# Substitutions in a nanobody against oligoendopeptidase F

This site on bacterial oligoendopeptidase F poses a problem of mixed chemistry. Its helices expose leucine, methionine and aromatic side chains among charged and hydroxyl groups, so a binder has to cover greasy surface while competing with water for the polar atoms nearby.

Target sequence: MENDIKKLDSFKGHLHTSSHTLLNCLLLEEELLMTLTKLYSYASLKESTDRTNPSIQANSSKISALWTKVHTALSFIHNEILIFGEGTIEKYLTEETKLEPFRKSLLEILQKRQHTLHPLQ

Starting nanobody: ELQLVESGGGLVQAGGSLTVSCAASGRTDSVYFYGWSRQAPGKERELVAVITIHGGIWYADTVKGRFTISRDNAKNTLYLQMNSLKPEDTAMYYCAAVVPGGRFIFYWGQGTQVTVSG

Numbering is sequential along each chain, not by an antibody scheme. Every structure and effect on binding described here comes from computation, not experiment.

At the start, the binder's CDR2 lies over target E30 and M34, its CDR1 meets L33, and its CDR3 reaches Y40, W67 and H71. Each round alters the incumbent, the best design so far.

## Round 1: T to V at position 52

If this substitution is made, binding is likely to be poorer. In CDR2, T52 hydrogen-bonds to target E30. Valine has a similar shape but no hydroxyl, which may explain the loss, although the variant cannot be placed reliably. T52 stays.

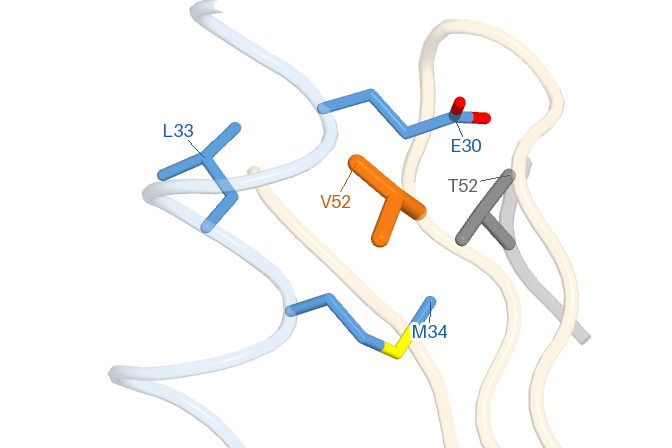
T to V at position 52 near target E30, L33 and M34, with the old side chain gray, the new one orange and target residues blue. Here and below, any dashes link polar atoms that lie close in one sampled model; only those that persist from model to model count as bonds in the text.

## Round 2: H to M at position 54, G to N at position 56

With these substitutions, predicted binding comes out weaker than for the incumbent. Binder H54 rests against target E30 and F102 and hydrogen-bonds to S105, while binder G56 only grazes E30. The new pose is uncertain, and neither change can be blamed alone. Both are dropped.

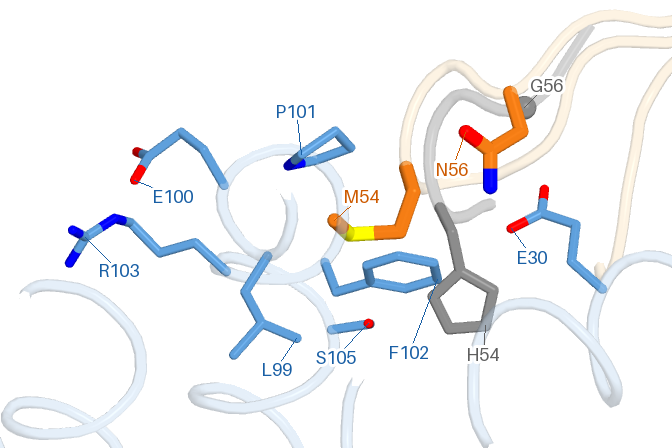
H to M at position 54 and G to N at position 56, overlaid on the incumbent's pose near target E30, F102 and S105.

## Round 3: W to S at position 58, F to Y at position 106

Here two aromatic positions are examined, and modelled binding is diminished. Binder W58 covers target M34 and K38, and binder F106 covers Y40 and S41. Serine removes a broad ring and tyrosine adds a hydroxyl. Either could matter, but no dependable structure emerges. The incumbent stands.

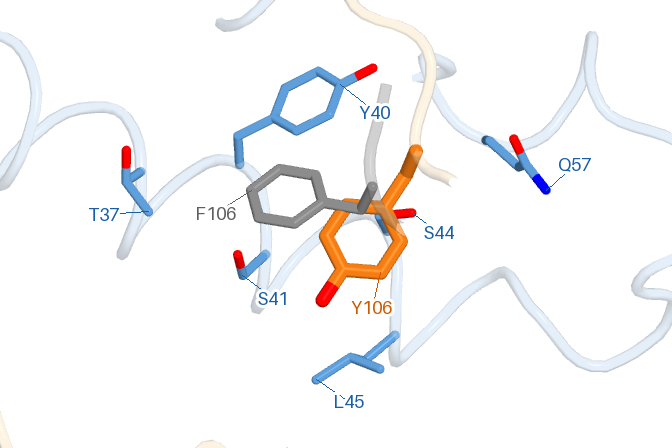
F to Y at position 106 near target T37, Y40 and S41.

## Round 4: H to Y at position 54, F to D at position 106

Next to the incumbent, this variant is predicted to bind worse and is set aside. Its contacts are unresolved. Tyrosine may fit poorly where histidine meets target S105, or aspartate may be a poor replacement for a ring against target Y40.

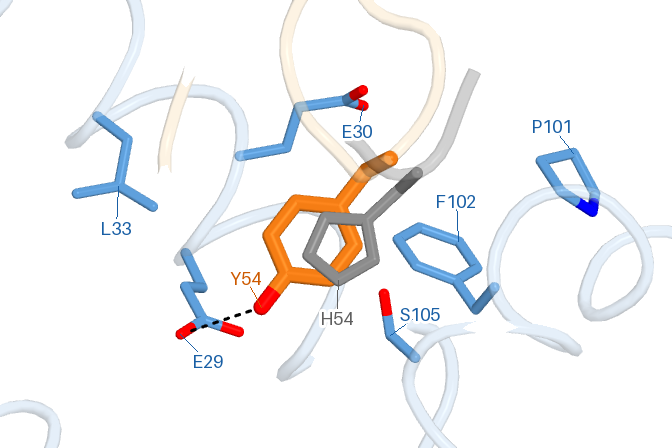
H to Y at position 54 near target E30, F102 and S105.

## Round 5: F to M at position 104

The M104 variant gains predicted affinity and becomes the incumbent. In CDR3, F104 leans only on target W67, whereas methionine also reaches L36, T37 and Y40. Its flexible nonpolar chain probably follows this surface more closely than a rigid ring can.

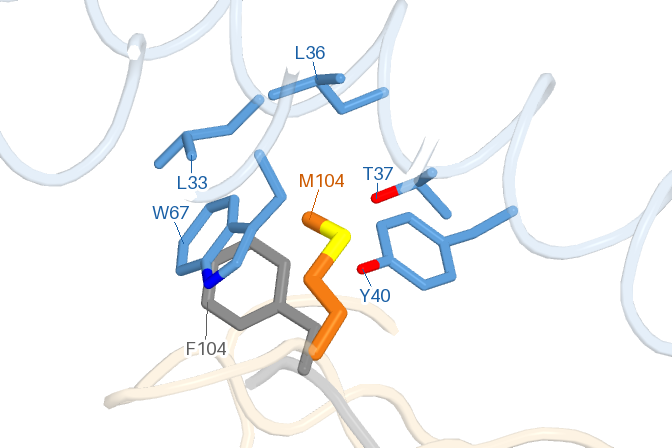
F to M at position 104 near target L36, T37, Y40 and W67.

## Round 6: V to Y at position 50, M to R at position 104

This variant behaves in the model as a severely compromised binder, with no clear pose. Tyrosine may crowd target M34, which binder V50 touches, while arginine would bring charge to methionine's place beside target L36 and W67. Neither is kept.

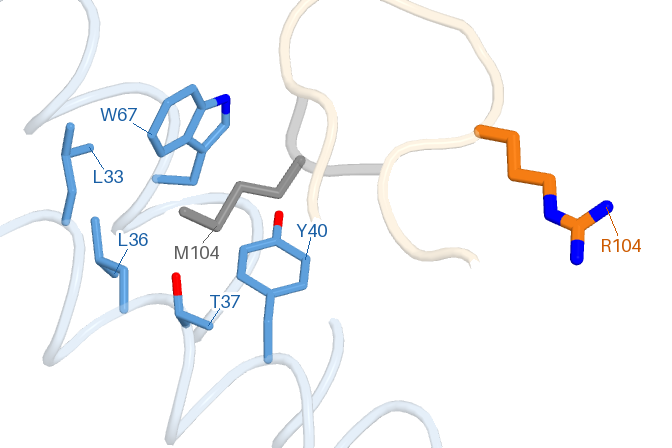
M to R at position 104, overlaid on the incumbent's pose near target L36, Y40 and W67.

## Round 7: M to D at position 104

If aspartate replaces M104, binding is likely to be far poorer. The new contacts are unknown, but a short carboxylate is costly to strip of water and presumably cannot reproduce methionine's packing against target L36, T37, Y40 and W67. M104 stays.

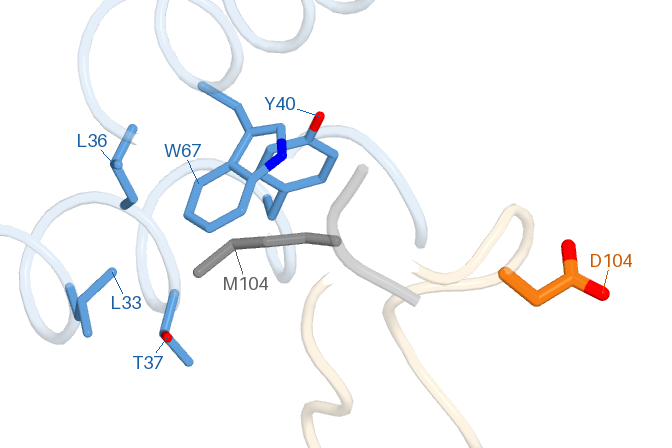
M to D at position 104, overlaid on the incumbent's pose near target L36, Y40 and W67.

## Round 8: H to K at position 54

With K54, computed binding comes out much weaker than for the incumbent. There, H54 hydrogen-bonds to target E30 and S105 and nestles against P101 and F102. The lysine variant finds no convincing placement, suggesting that positive charge near E30 cannot replace a compact polar ring. H54 stays.

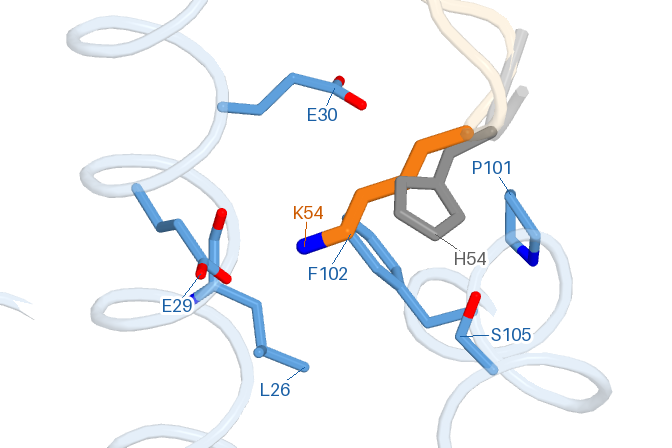
H to K at position 54, overlaid on the incumbent's pose near target E30, F102 and S105.

## Round 9: R to F at position 103

Here F103 is examined, and predicted binding is sharply diminished. Binder R103 only brushes target W67, and the variant has no trustworthy pose, so the contacts do not explain the loss. Arginine is retained.

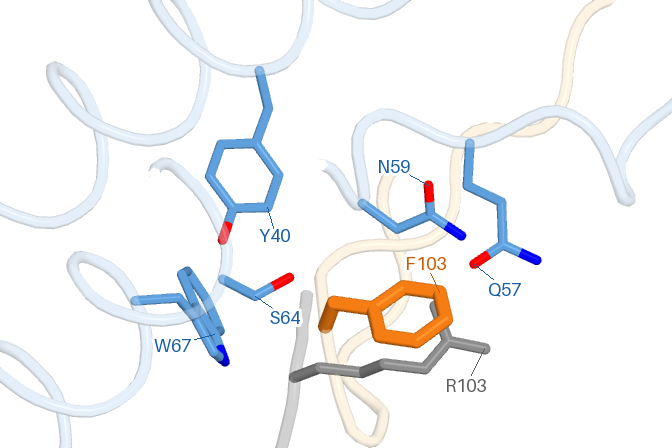
R to F at position 103 near target Y40, S64 and W67.

## Round 10: F to K at position 106

Next to the incumbent, the K106 variant is expected to bind worse. Lysine trades packing against target T37, Y40 and S41 for a hydrogen bond to S41, and the binder shifts. Its T52 now touches target M34, but H54 loses its bond to target E30 and contact with P101, and G102 loses its backbone bond to target W67. The ring seems to help seat the whole binder, and it stays.

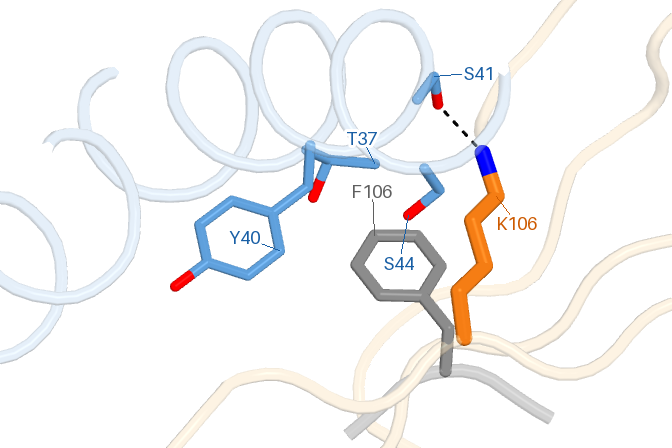
F to K at position 106 near target T37, Y40 and S41.

## Round 11: T to V at position 52

The V52 variant, now carrying M104, suffers a large loss of predicted affinity and is discarded. Its pose is again unsettled. As in round 1, the likely cause is removal of the hydroxyl that bonds to target E30.

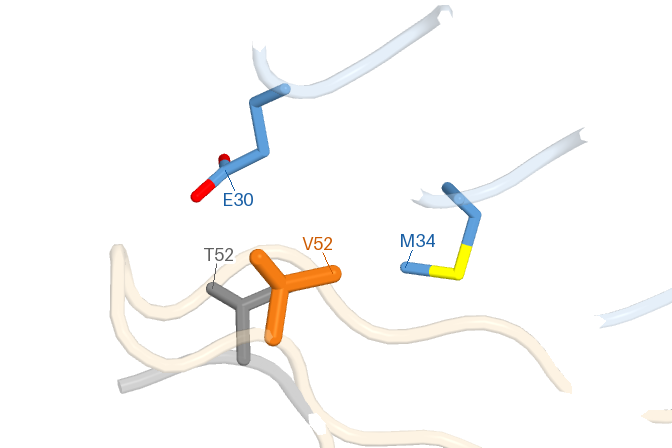
T to V at position 52, overlaid on the incumbent's pose near target E30 and M34.

## Round 12: G to K at position 56, M to Y at position 104

This variant is modelled as a badly compromised binder of uncertain orientation. Lysine adds bulk where glycine skims target E30, and tyrosine puts a rigid ring where methionine fits among target L36, Y40 and W67. Their effects cannot be separated, and both are dropped.

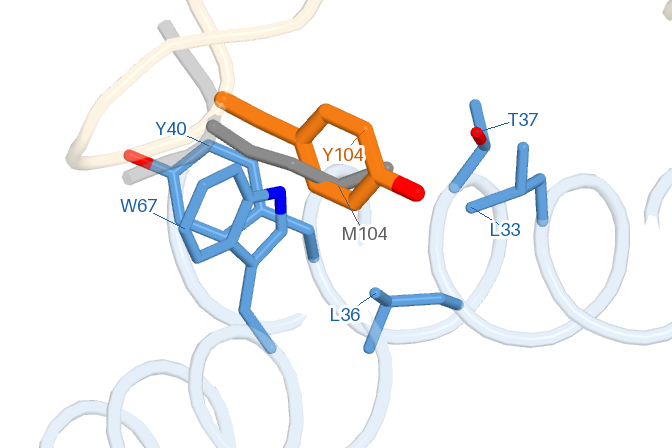
M to Y at position 104 near target L36, Y40 and W67.

## Round 13: F to Y at position 33, G to L at position 102

If both substitutions are made, binding is likely to be poorer. In CDR1, Y33 keeps phenylalanine's contact with target L33 and M34, adds T37, and hydrogen-bonds to the backbone of E30, L33 and M34. Binder L102 preserves the backbone bond to target W67, while H54 loses touch with target P101. Added hydrogen bonds evidently guarantee no gain, and the incumbent stands.

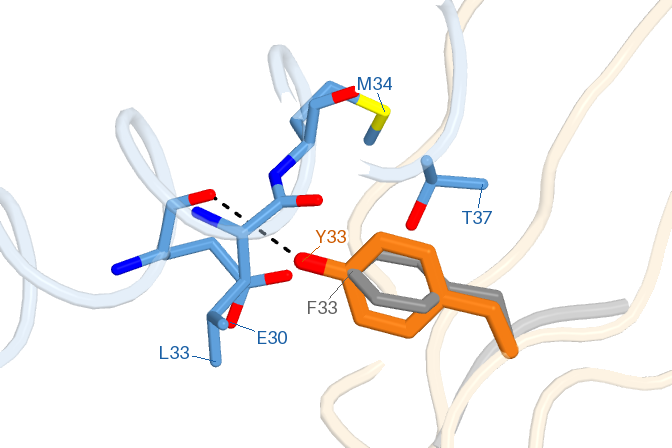
F to Y at position 33 near target E30, L33, M34 and T37.

## Round 14: V to T at position 50

With T50, predicted binding comes out far weaker than for the incumbent. Binder V50 sits against target M34, and threonine swaps a methyl for a hydroxyl. No reliable pose results, but the near-identical size points to polarity as the problem. V50 stays.

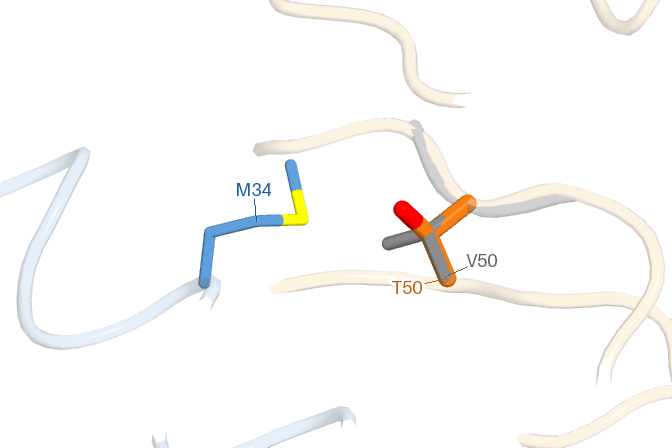
V to T at position 50, overlaid on the incumbent's pose near target M34.

## Round 15: G to P at position 102

Here P102 is examined, and modelled binding is enhanced. The backbone hydrogen bond to target W67 persists, and binder Y32 gains one to target E30. Proline may stiffen CDR3 in a shape suited to the site. This variant becomes the incumbent.

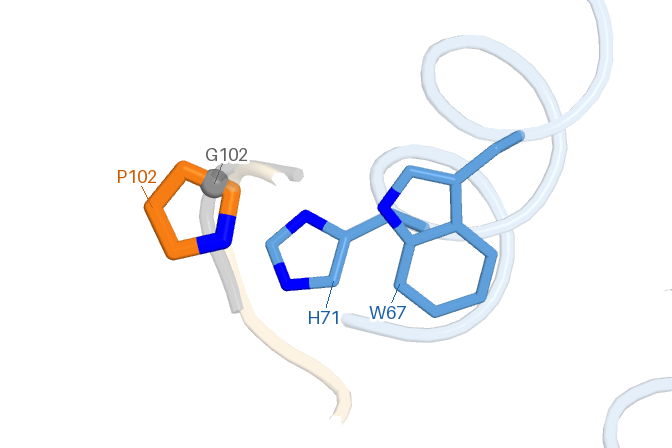
G to P at position 102 near target W67 and H71.

## Round 16: H to M at position 54, R to S at position 103

Next to the incumbent, this variant is predicted to bind far worse, and its placement is unclear. Methionine cannot match histidine's bonds to target E30 and S105. Binder R103 hardly meets target W67, yet round 9 suggests that replacing it could also contribute. Neither change is kept.

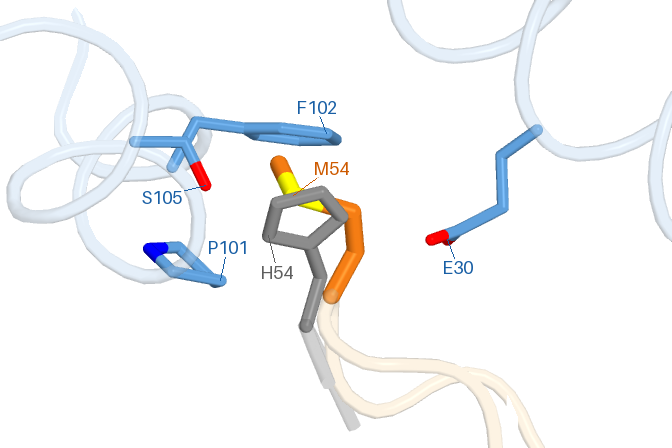
H to M at position 54, overlaid on the incumbent's pose near target E30, F102 and S105.

## Round 17: H to F at position 54

The F54 variant loses a great deal of computed affinity. Phenylalanine lies against target E30, F102 and S105, but histidine's hydrogen bonds and its contact with P101 vanish, and binder Y32 disengages from E30. A ring without polar atoms appears insufficient, so H54 stays.

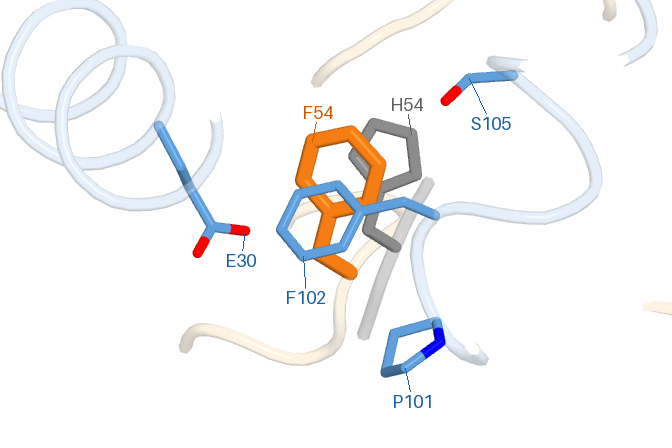
H to F at position 54 near target E30, P101, F102 and S105.

## Round 18: T to S at position 52, G to V at position 101

This variant behaves in the model as a greatly improved binder and becomes the incumbent. S52 keeps the hydrogen bond to target E30, while V101 exchanges glycine's backbone bonds to target W67 and H71 for packing against H71. Nearby, binder P100 switches from packing against W67 to a backbone bond with it, P102 loses its own bond to W67, and M104 leaves target T37. CDR3 may be better seated, but neither substitution can be credited alone.

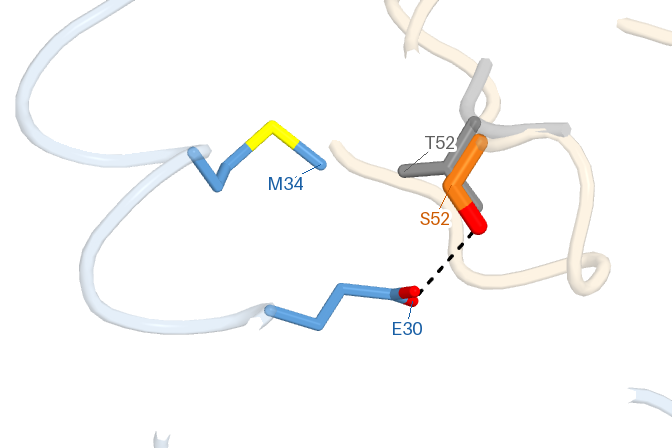
T to S at position 52 near target E30 and M34.

## The resulting design and what the site asks for

The best design of the series carries T to S at position 52, G to V at position 101, G to P at position 102 and F to M at position 104. It is predicted to bind far better than the start, with a confidently modelled interface.

Final sequence: ELQLVESGGGLVQAGGSLTVSCAASGRTDSVYFYGWSRQAPGKERELVAVISIHGGIWYADTVKGRFTISRDNAKNTLYLQMNSLKPEDTAMYYCAAVVPVPRMIFYWGQGTQVTVSG

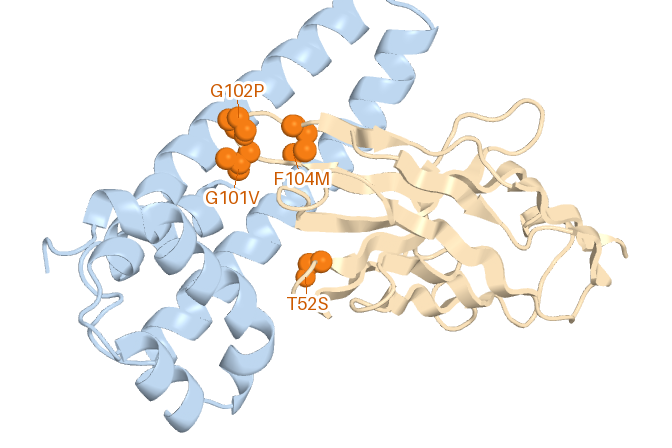
The final complex, with the target pale blue, the binder pale orange and side chains that differ from the start as orange spheres.

Around target E30, the predictions favor well-placed hydrogen-bonding groups: a small hydroxyl side chain at binder position 52 and histidine at 54, which also reaches target S105. Binder Y32 joins this polar cluster. Beside it, target M34 is covered by nonpolar V50 and aromatic F33 and W58.

In CDR3, they favor flexible, nonpolar methionine at 104 against target L36, Y40 and W67, phenylalanine at 106 over T37, Y40 and S41, and proline at 102. Valine at 101, against target H71, is supported only in combination with S52. The framework adds contacts that no round probes, including a salt bridge from binder E44 to target K46.

The predictions disfavor losing the hydroxyl at 52, replacing histidine at 54 with charge or a ring alone, adding polarity at 50, and placing charge at 104 or 106. They also prefer arginine to phenylalanine at 103, so a residue with little contact is not necessarily free to change.